# Changes to a minibinder against a fungal phytocyanin domain

The target was a phytocyanin domain-containing protein from Sordariomycetes, possibly represented here by a single domain.

Target sequence: MQMHMGLVAAIAIAAARAAVHKIDVGKGGRTYTPDVVKAEKGDVLEFRFVGGIHDAVTGDMSRPCQPAARKDGAFSSGVFKGSPSTSEVFKVTVDSKDPMMVYCSVGMHCSDGMVMVINPTADSSLDAFKAAAKGKDGKSPGGAFGGQLGSPSV

Starting minibinder, 85 residues: MLTKKEIKKKILKIAEELKDVKDAKELKKLLKERVKKLTTDNYEAKINPLPMSQGEPYNLFMVKDKKTGKYDEFDSESDAENVEQ

Predicted complex (target, then binder):
Amino acid sequence: MQMHMGLVAAIAIAAARAAVHKIDVGKGGRTYTPDVVKAEKGDVLEFRFVGGIHDAVTGDMSRPCQPAARKDGAFSSGVFKGSPSTSEVFKVTVDSKDPMMVYCSVGMHCSDGMVMVINPTADSSLDAFKAAAKGKDGKSPGGAFGGQLGSPSV
Amino acid sequence: MLTKKEIKKKILKIAEELKDVKDAKELKKLLKERVKKLTTDNYEAKINPLPMSQGEPYNLFMVKDKKTGKYDEFDSESDAENVEQ
Repeated sequence: MQMHMGLVAAIAIAAARAAVHKIDVGKGGRTYTPDVVKAEKGDVLEFRFVGGIHDAVTGDMSRPCQPAARKDGAFSSGVFKGSPSTSEVFKVTVDSKDPMMVYCSVGMHCSDGMVMVINPTADSSLDAFKAAAKGKDGKSPGGAFGGQLGSPSV
Repeated sequence: MLTKKEIKKKILKIAEELKDVKDAKELKKLLKERVKKLTTDNYEAKINPLPMSQGEPYNLFMVKDKKTGKYDEFDSESDAENVEQ
């Protein structure tokens, strides 16, 4: 009886499937599309650099346009020169449902509103992050971490 | 008095003059020093060295109008062909 219950629980867990959230970076301007994502733990964020010169970096509402502390879940894609026919994407596995602030560290893109929010709350909204970012120069974390390069999902 | 376009042309000339500098840290230092000297009362000139996900370092240049806050961003490769206008 205990082994059957354990096996059933393992099967049920394996039946849960991670979603892939596709995010176009630089589509039609200094933007993330979409710029709000609701994701579950285990989901994959797929940053597709389709235009311009951009990155995707975890940020911090209290220090806008600066990298978040290097903790679990923090990431930086490194900079991409985007292409509509991009052959390589930056993939991040979501490790919690906590809000994540994301910004572009290139030039004044963050100041100009190039930000996104994963799992927003009332205190961690897209509009709040854009307002906090206004007038701030982007600070680069110095390279890629917290994710992996891969092929675009179909 | 230098125009925004003239400052952009001078930046691209500096980038061309330094194209054979192979050490990325030295290239960044030399570009930063020479480009900053092109700042005038009306325009700020600077580089943004970018940590590319893969490949070689990439230097993004900026010329900003200090009065309006409007700015151009450009690189040595694609904008060099467009600056000739």

The site consisted mostly of target loops, including Ser77 to Lys81 and Ser105 to Met108, with Arg30 and the helical His109 also taking part. All structures and binding outcomes came from computation, not experiment. Each round changed the best design so far, called the parent.

## 1. N48Q

Asn48, in the binder's first strand, only grazed target Gly107. The takeaway for N48Q was that predicted binding improved, and it became the parent. Gln48 hydrogen-bonded to the backbone of target Ser105 and Gly107 and packed against Val106. Its extra methylene probably brought the amide within reach of that loop.

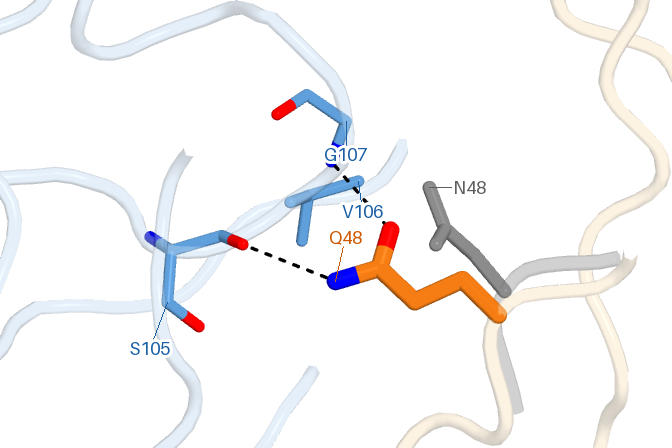
N48Q beside target Ser105, Val106 and Gly107, with the old side chain gray, the new one orange and target residues blue. The close-ups each come from a single predicted structure, whose polar contacts are dashed; the text counts only contacts that most of the models share.

## 2. A80V

Binder Ala80 sat in a loop, without lasting target contact. With A80V, predicted affinity was maintained, and the parent stayed. Valine made no contact either, and losing the salt bridge between binder Asp75 and target Lys81 had no evident cost.

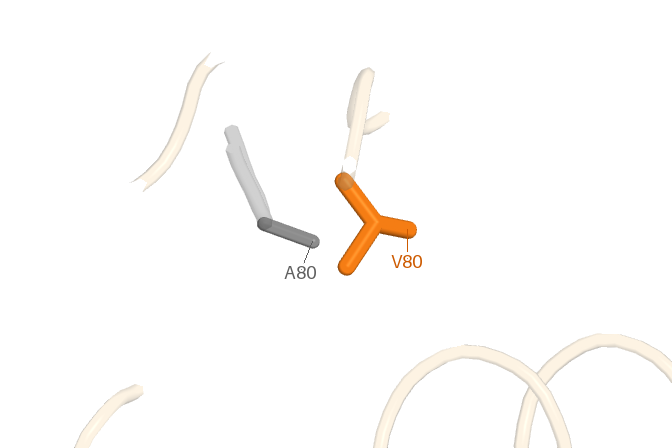
A80V, with no target residue near enough to draw.

## 3. Q48M and E73F

Gln48 held the target's backbone, while Glu73, in the binder's third strand, formed a salt bridge with target Arg30 and hydrogen bonds to His109 and the Met108 backbone. Should the binder carry both changes, its affinity was predicted to fall sharply, so they were dropped. No reliable bound arrangement emerged. Removing two polar anchors at once was a plausible cause.

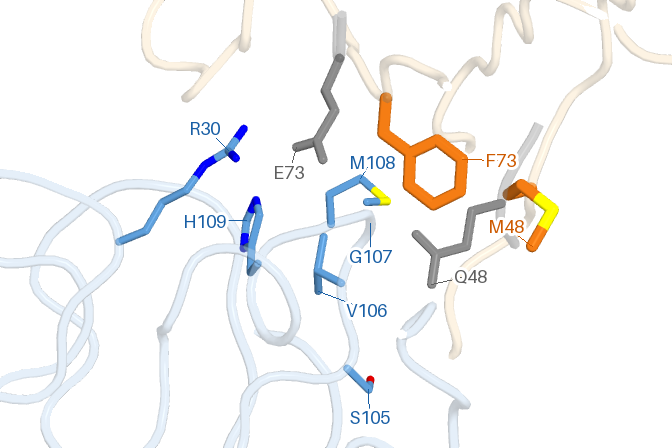
Q48M and E73F with target Arg30 and Ser105 to His109.

## 4. E16K and E84L

Neither Glu16, in the binder's first helix, nor Glu84, in its terminal loop, had steady target contacts. Here the predicted takeaway was better binding, and both changes entered the parent. Leu84 packed against target Ile53 and made a backbone hydrogen bond to Arg30, while Lys16 remained uninvolved. The new hydrophobic contact was the likelier explanation, though neither change was tested alone.

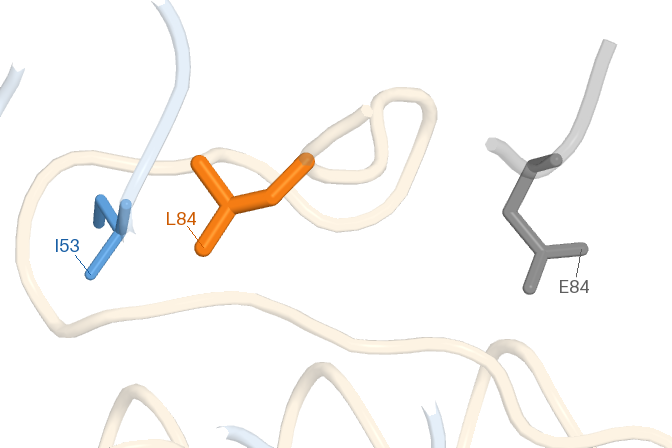
E84L near target Ile53, with the old binder superimposed on the new pose.

## 5. Q48V and M52K

Both positions lay in the binder's first strand, where Gln48 bonded to the target's backbone and Met52 packed against target Val79 and Phe80. Predicted affinity worsened greatly, and the pair was discarded. Val48 lost steady contact, Lys52 only brushed Val79, and the binder shifted. Valine cannot make side-chain hydrogen bonds and lysine suits a hydrophobic patch poorly, so either could have contributed.

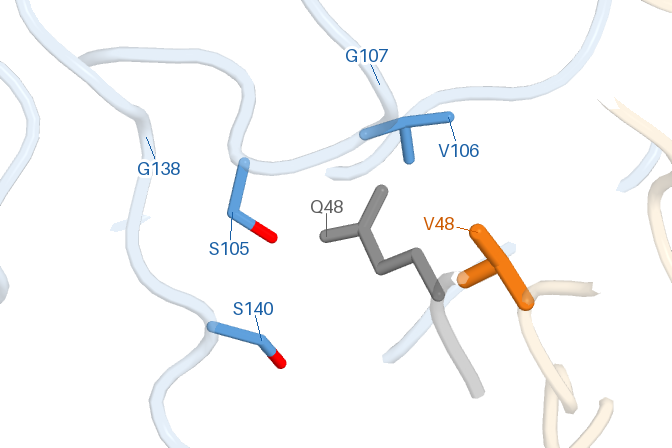
Q48V with target Ser105, Val106, Gly107, Gly138 and Ser140.

## 6. K46Q and Q54H

Binder Lys46, in the first strand, formed a salt bridge with target Asp137. Gln54, in the following loop, bonded to target Glu88 and rested on Leu149. With these changes, affinity was expected to hold steady, and the parent was kept. His54 preserved the Glu88 bond, but the Asp137 and Leu149 contacts disappeared, suggesting that both were dispensable.

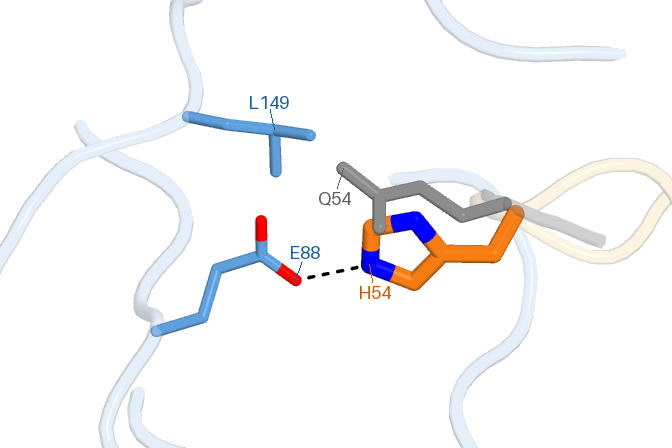
Q54H with target Glu88 and Leu149.

## 7. M52Q and L84E

Binder Met52 covered target Val79 and Phe80, and Leu84 touched Ile53 and Arg30. The takeaway was that modelled binding deteriorated, so neither change was retained. Gln52 kept only Val79, and Glu84 lost its contacts. New polar contacts elsewhere apparently could not offset reduced packing at two hydrophobic patches.

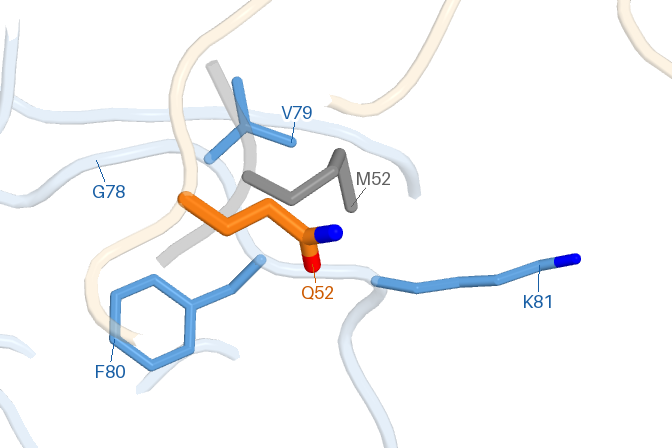
M52Q with target Gly78 to Lys81.

## 8. P51I and E73K

Pro51, in the binder's first strand, shared a backbone hydrogen bond with target Val79 and packed against it, Gly142 and Gly143. Glu73 engaged target Arg30, Met108 and His109. Computed affinity was about the same, leaving the parent in place. Ile51 retained the backbone bond and glycine contacts, and Lys73 still bonded to His109. Tolerance of this charge reversal suggested that the Arg30 salt bridge was not essential, unless isoleucine compensated.

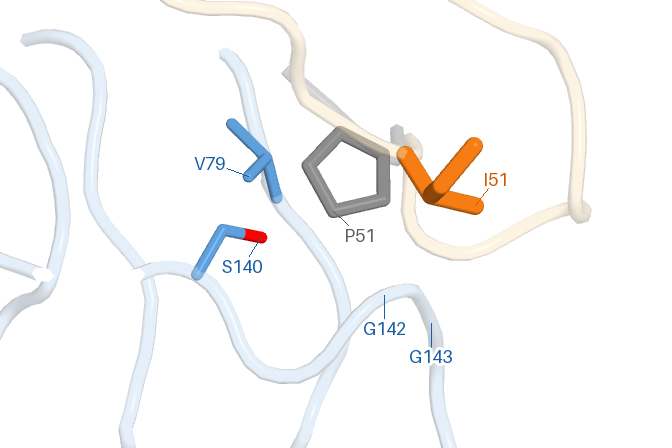
P51I with target Val79, Ser140, Gly142 and Gly143.

## 9. K46N

Binder Lys46 paired with target Asp137. Should the binder carry K46N, its affinity was predicted to stay level, and the change was not adopted. Asn46 had no steady contact, so the salt bridge seemed to add little, as is common for ion pairs exposed to water.

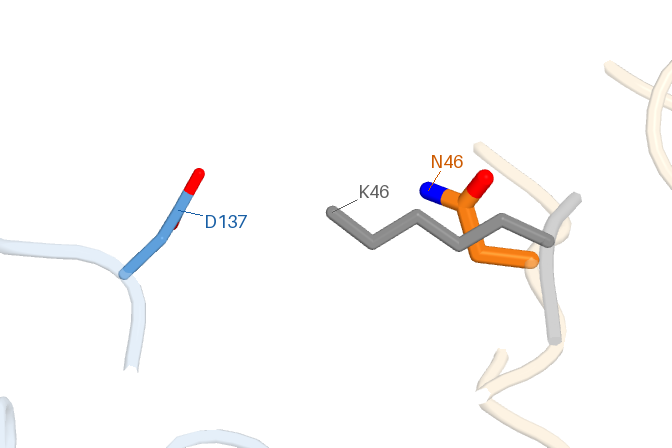
K46N with target Asp137.

## 10. K46S and Q85L

Alongside Lys46 and its Asp137 bridge, this round changed the binder's last residue, Gln85, which grazed target Arg30 and His109. The takeaway was little movement in predicted binding, and the parent remained. Ser46 lost the bridge, Leu85 only skimmed Arg30, and binder Tyr71 gained hydrogen bonds to target Arg30 and Asp112. Neither changed position appeared to carry much weight.

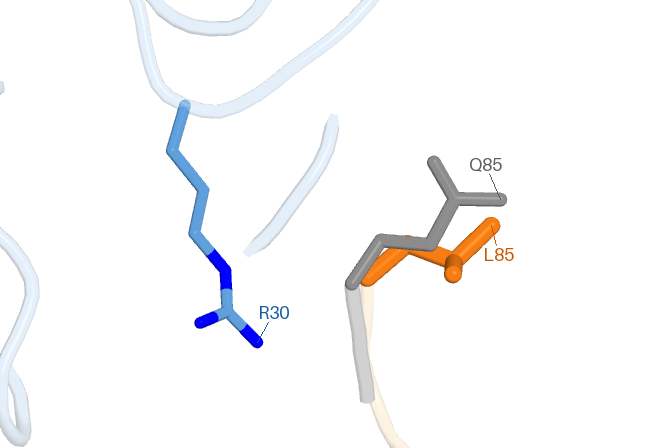
Q85L with target Arg30.

## 11. E73W

Binder Glu73 linked target Arg30, Met108 and His109. Predicted affinity worsened with E73W, which was set aside. Tryptophan packed against target Gly107 but made none of glutamate's polar contacts. Since lysine had kept the His109 bond and been tolerated, hydrogen bonding probably mattered more here than negative charge.

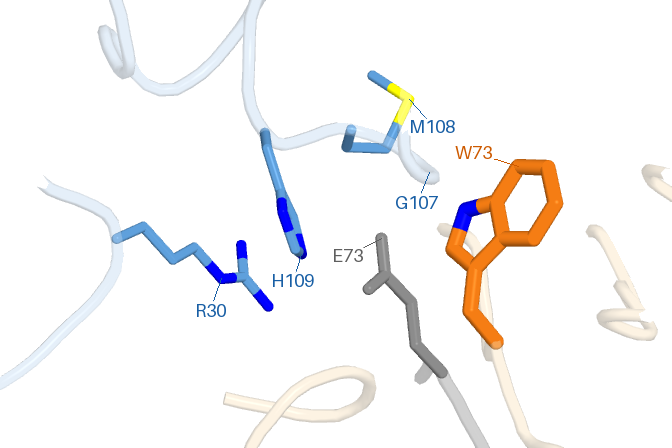
E73W with target Arg30, Gly107, Met108 and His109.

## 12. L60Q and Q85R

Leu60, in the binder's second strand, lightly touched target Val106 and Gly107, while Gln85 grazed Arg30 and His109. A binder carrying both changes was expected to lose much affinity, so the parent stood. Gln60 brushed target Ile53 and Val106, and Arg85 had no lasting contact. These small differences did not explain the loss, though leucine may have supported the binder's fold, or arginine may have been repelled by Arg30.

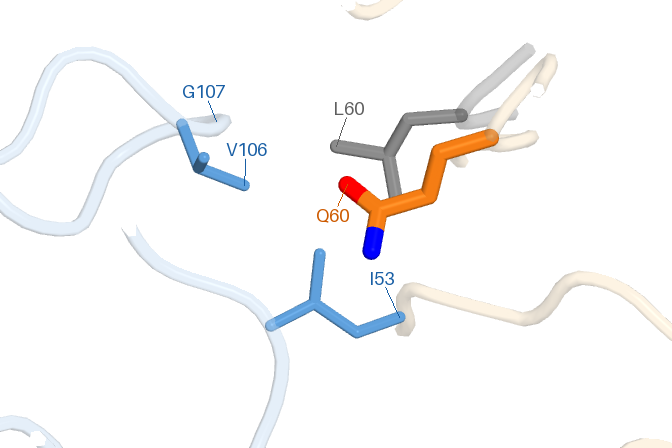
L60Q with target Ile53, Val106 and Gly107.

## 13. K32S and P51A

Lys32, in the binder's second helix, had no steady target contact. Pro51 bonded to the target's Val79 backbone and packed against Val79, Gly142 and Gly143. The takeaway was a large predicted improvement, and this design became the parent. Ser32 stayed clear of the target, and Ala51 kept only the backbone bond. Elsewhere, binder Met62 gained packing on target Met108 and Glu73 on Gly107, and the Asp75 bridge to Lys81 returned. A small, less constrained residue may have let the strand settle, but its effect was not separated from that of K32S.

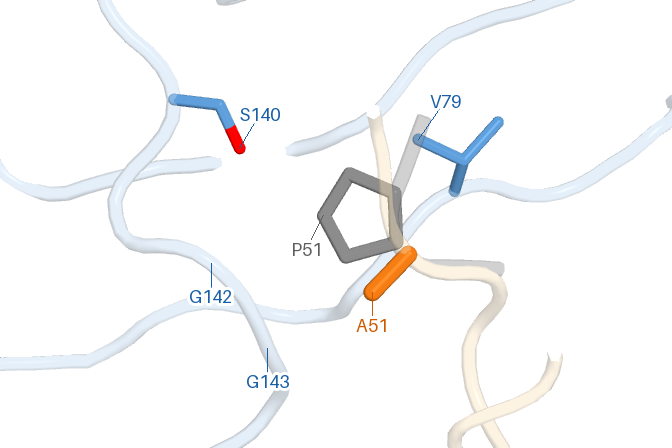
P51A with target Val79, Ser140, Gly142 and Gly143.

## 14. A51F and M52K

Binder Ala51 bonded to the target's Val79 backbone, and Met52 packed on Val79 and Phe80. Modelled affinity worsened, and both changes were rejected. Phe51 reached target Gly142 and Gly143, but Lys52 made only glancing contacts. Binder Ser53 lost its backbone bond to Val79, and Met62 left Met108. Added bulk, lost hydrophobic packing or both may have unsettled the strand.

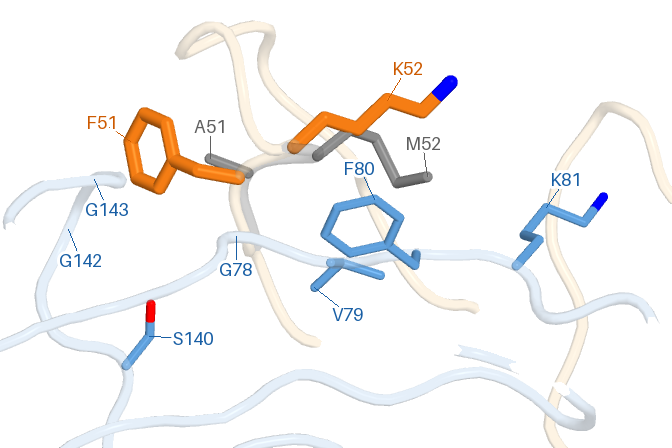
A51F and M52K with target Gly78 to Lys81, Ser140, Gly142 and Gly143.

## 15. M52L and E73A

Binder Met52 lay against target Val79 and Phe80, while Glu73 contacted Arg30 and Gly107 to His109. Should the binder carry this pair, its affinity was predicted to drop steeply, and it went no further. Leu52 preserved both packing contacts, but Ala73 made only faint ones. The binder shifted, and Gln48 lost its hold on target Ser105 to Gly107. Removing the polar side chain at position 73 was the likelier cause.

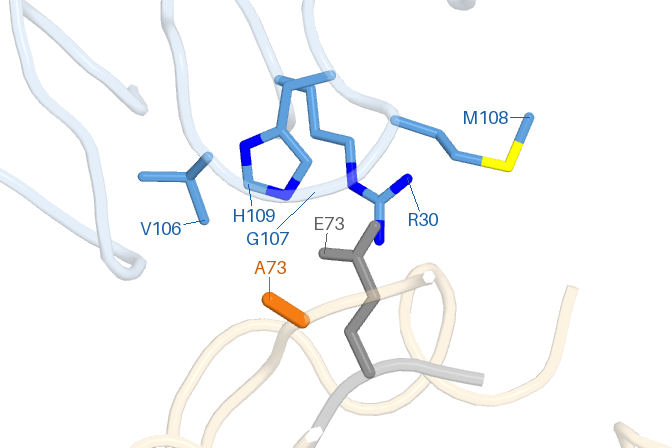
E73A with target Arg30 and Val106 to His109.

## 16. L50E and A51T

Leu50, in the binder's first strand, packed on target Val79 and Val106, next to Ala51 and its backbone bond. The takeaway was weaker predicted binding, and the parent was retained. Glu50 kept Val79 and bonded to target Ser140, but lost Val106 and approached the like-charged target Asp55. Thr51 kept the backbone bond and touched Gly143. Repulsion and poorer packing at position 50 probably contributed, though threonine's share was unresolved.

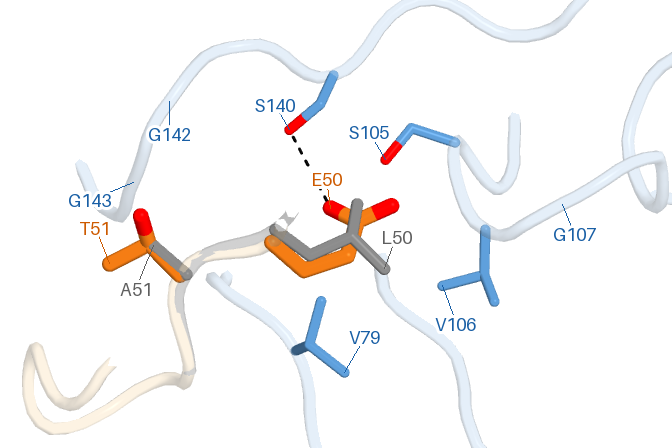
L50E and A51T with target Val79, Ser105 to Gly107, Ser140, Gly142 and Gly143.

## What the predictions favored

The best design came from round 13 and carried E16K, K32S, N48Q, P51A and E84L. It was predicted to bind far better than the start, with a confidently modelled interface.

Final sequence: MLTKKEIKKKILKIAKELKDVKDAKELKKLLSERVKKLTTDNYEAKIQPLAMSQGEPYNLFMVKDKKTGKYDEFDSESDAENVLQ

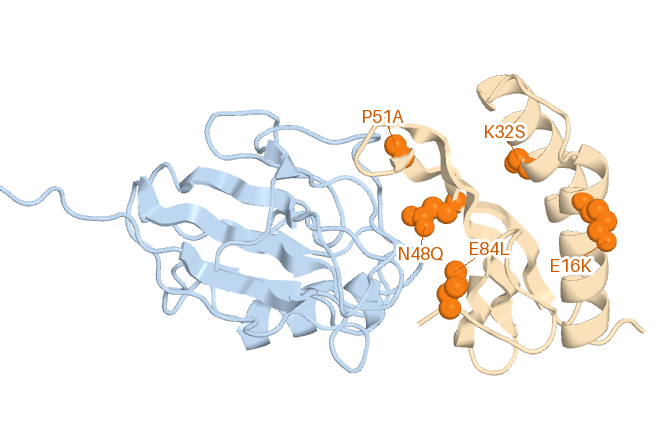
The final complex, with the target pale blue, the binder pale orange and side chains that differ from the start as orange spheres.

The predictions favored a binder whose first strand and following loop met the target's Val79 backbone through positions 51 and 53. Alanine at 51 and hydrophobic side chains at 50 and 52, covering target Val79, Phe80 and Val106, suited this arrangement, although that evidence came from paired changes. Leucine at 84 likewise suited target Ile53.

Single changes supported two polar anchors: glutamine at binder position 48, long enough to reach the target backbone at Ser105 and Gly107, and glutamate at 73, bonding to His109 and its neighbors. The salt bridges from binder Lys46 and Asp75 appeared optional.

The predictions argued against nonpolar side chains at 48 or 73, an acid at 50 near target Asp55, polar replacements at 52 or 84, and the combination of L60Q with Q85R.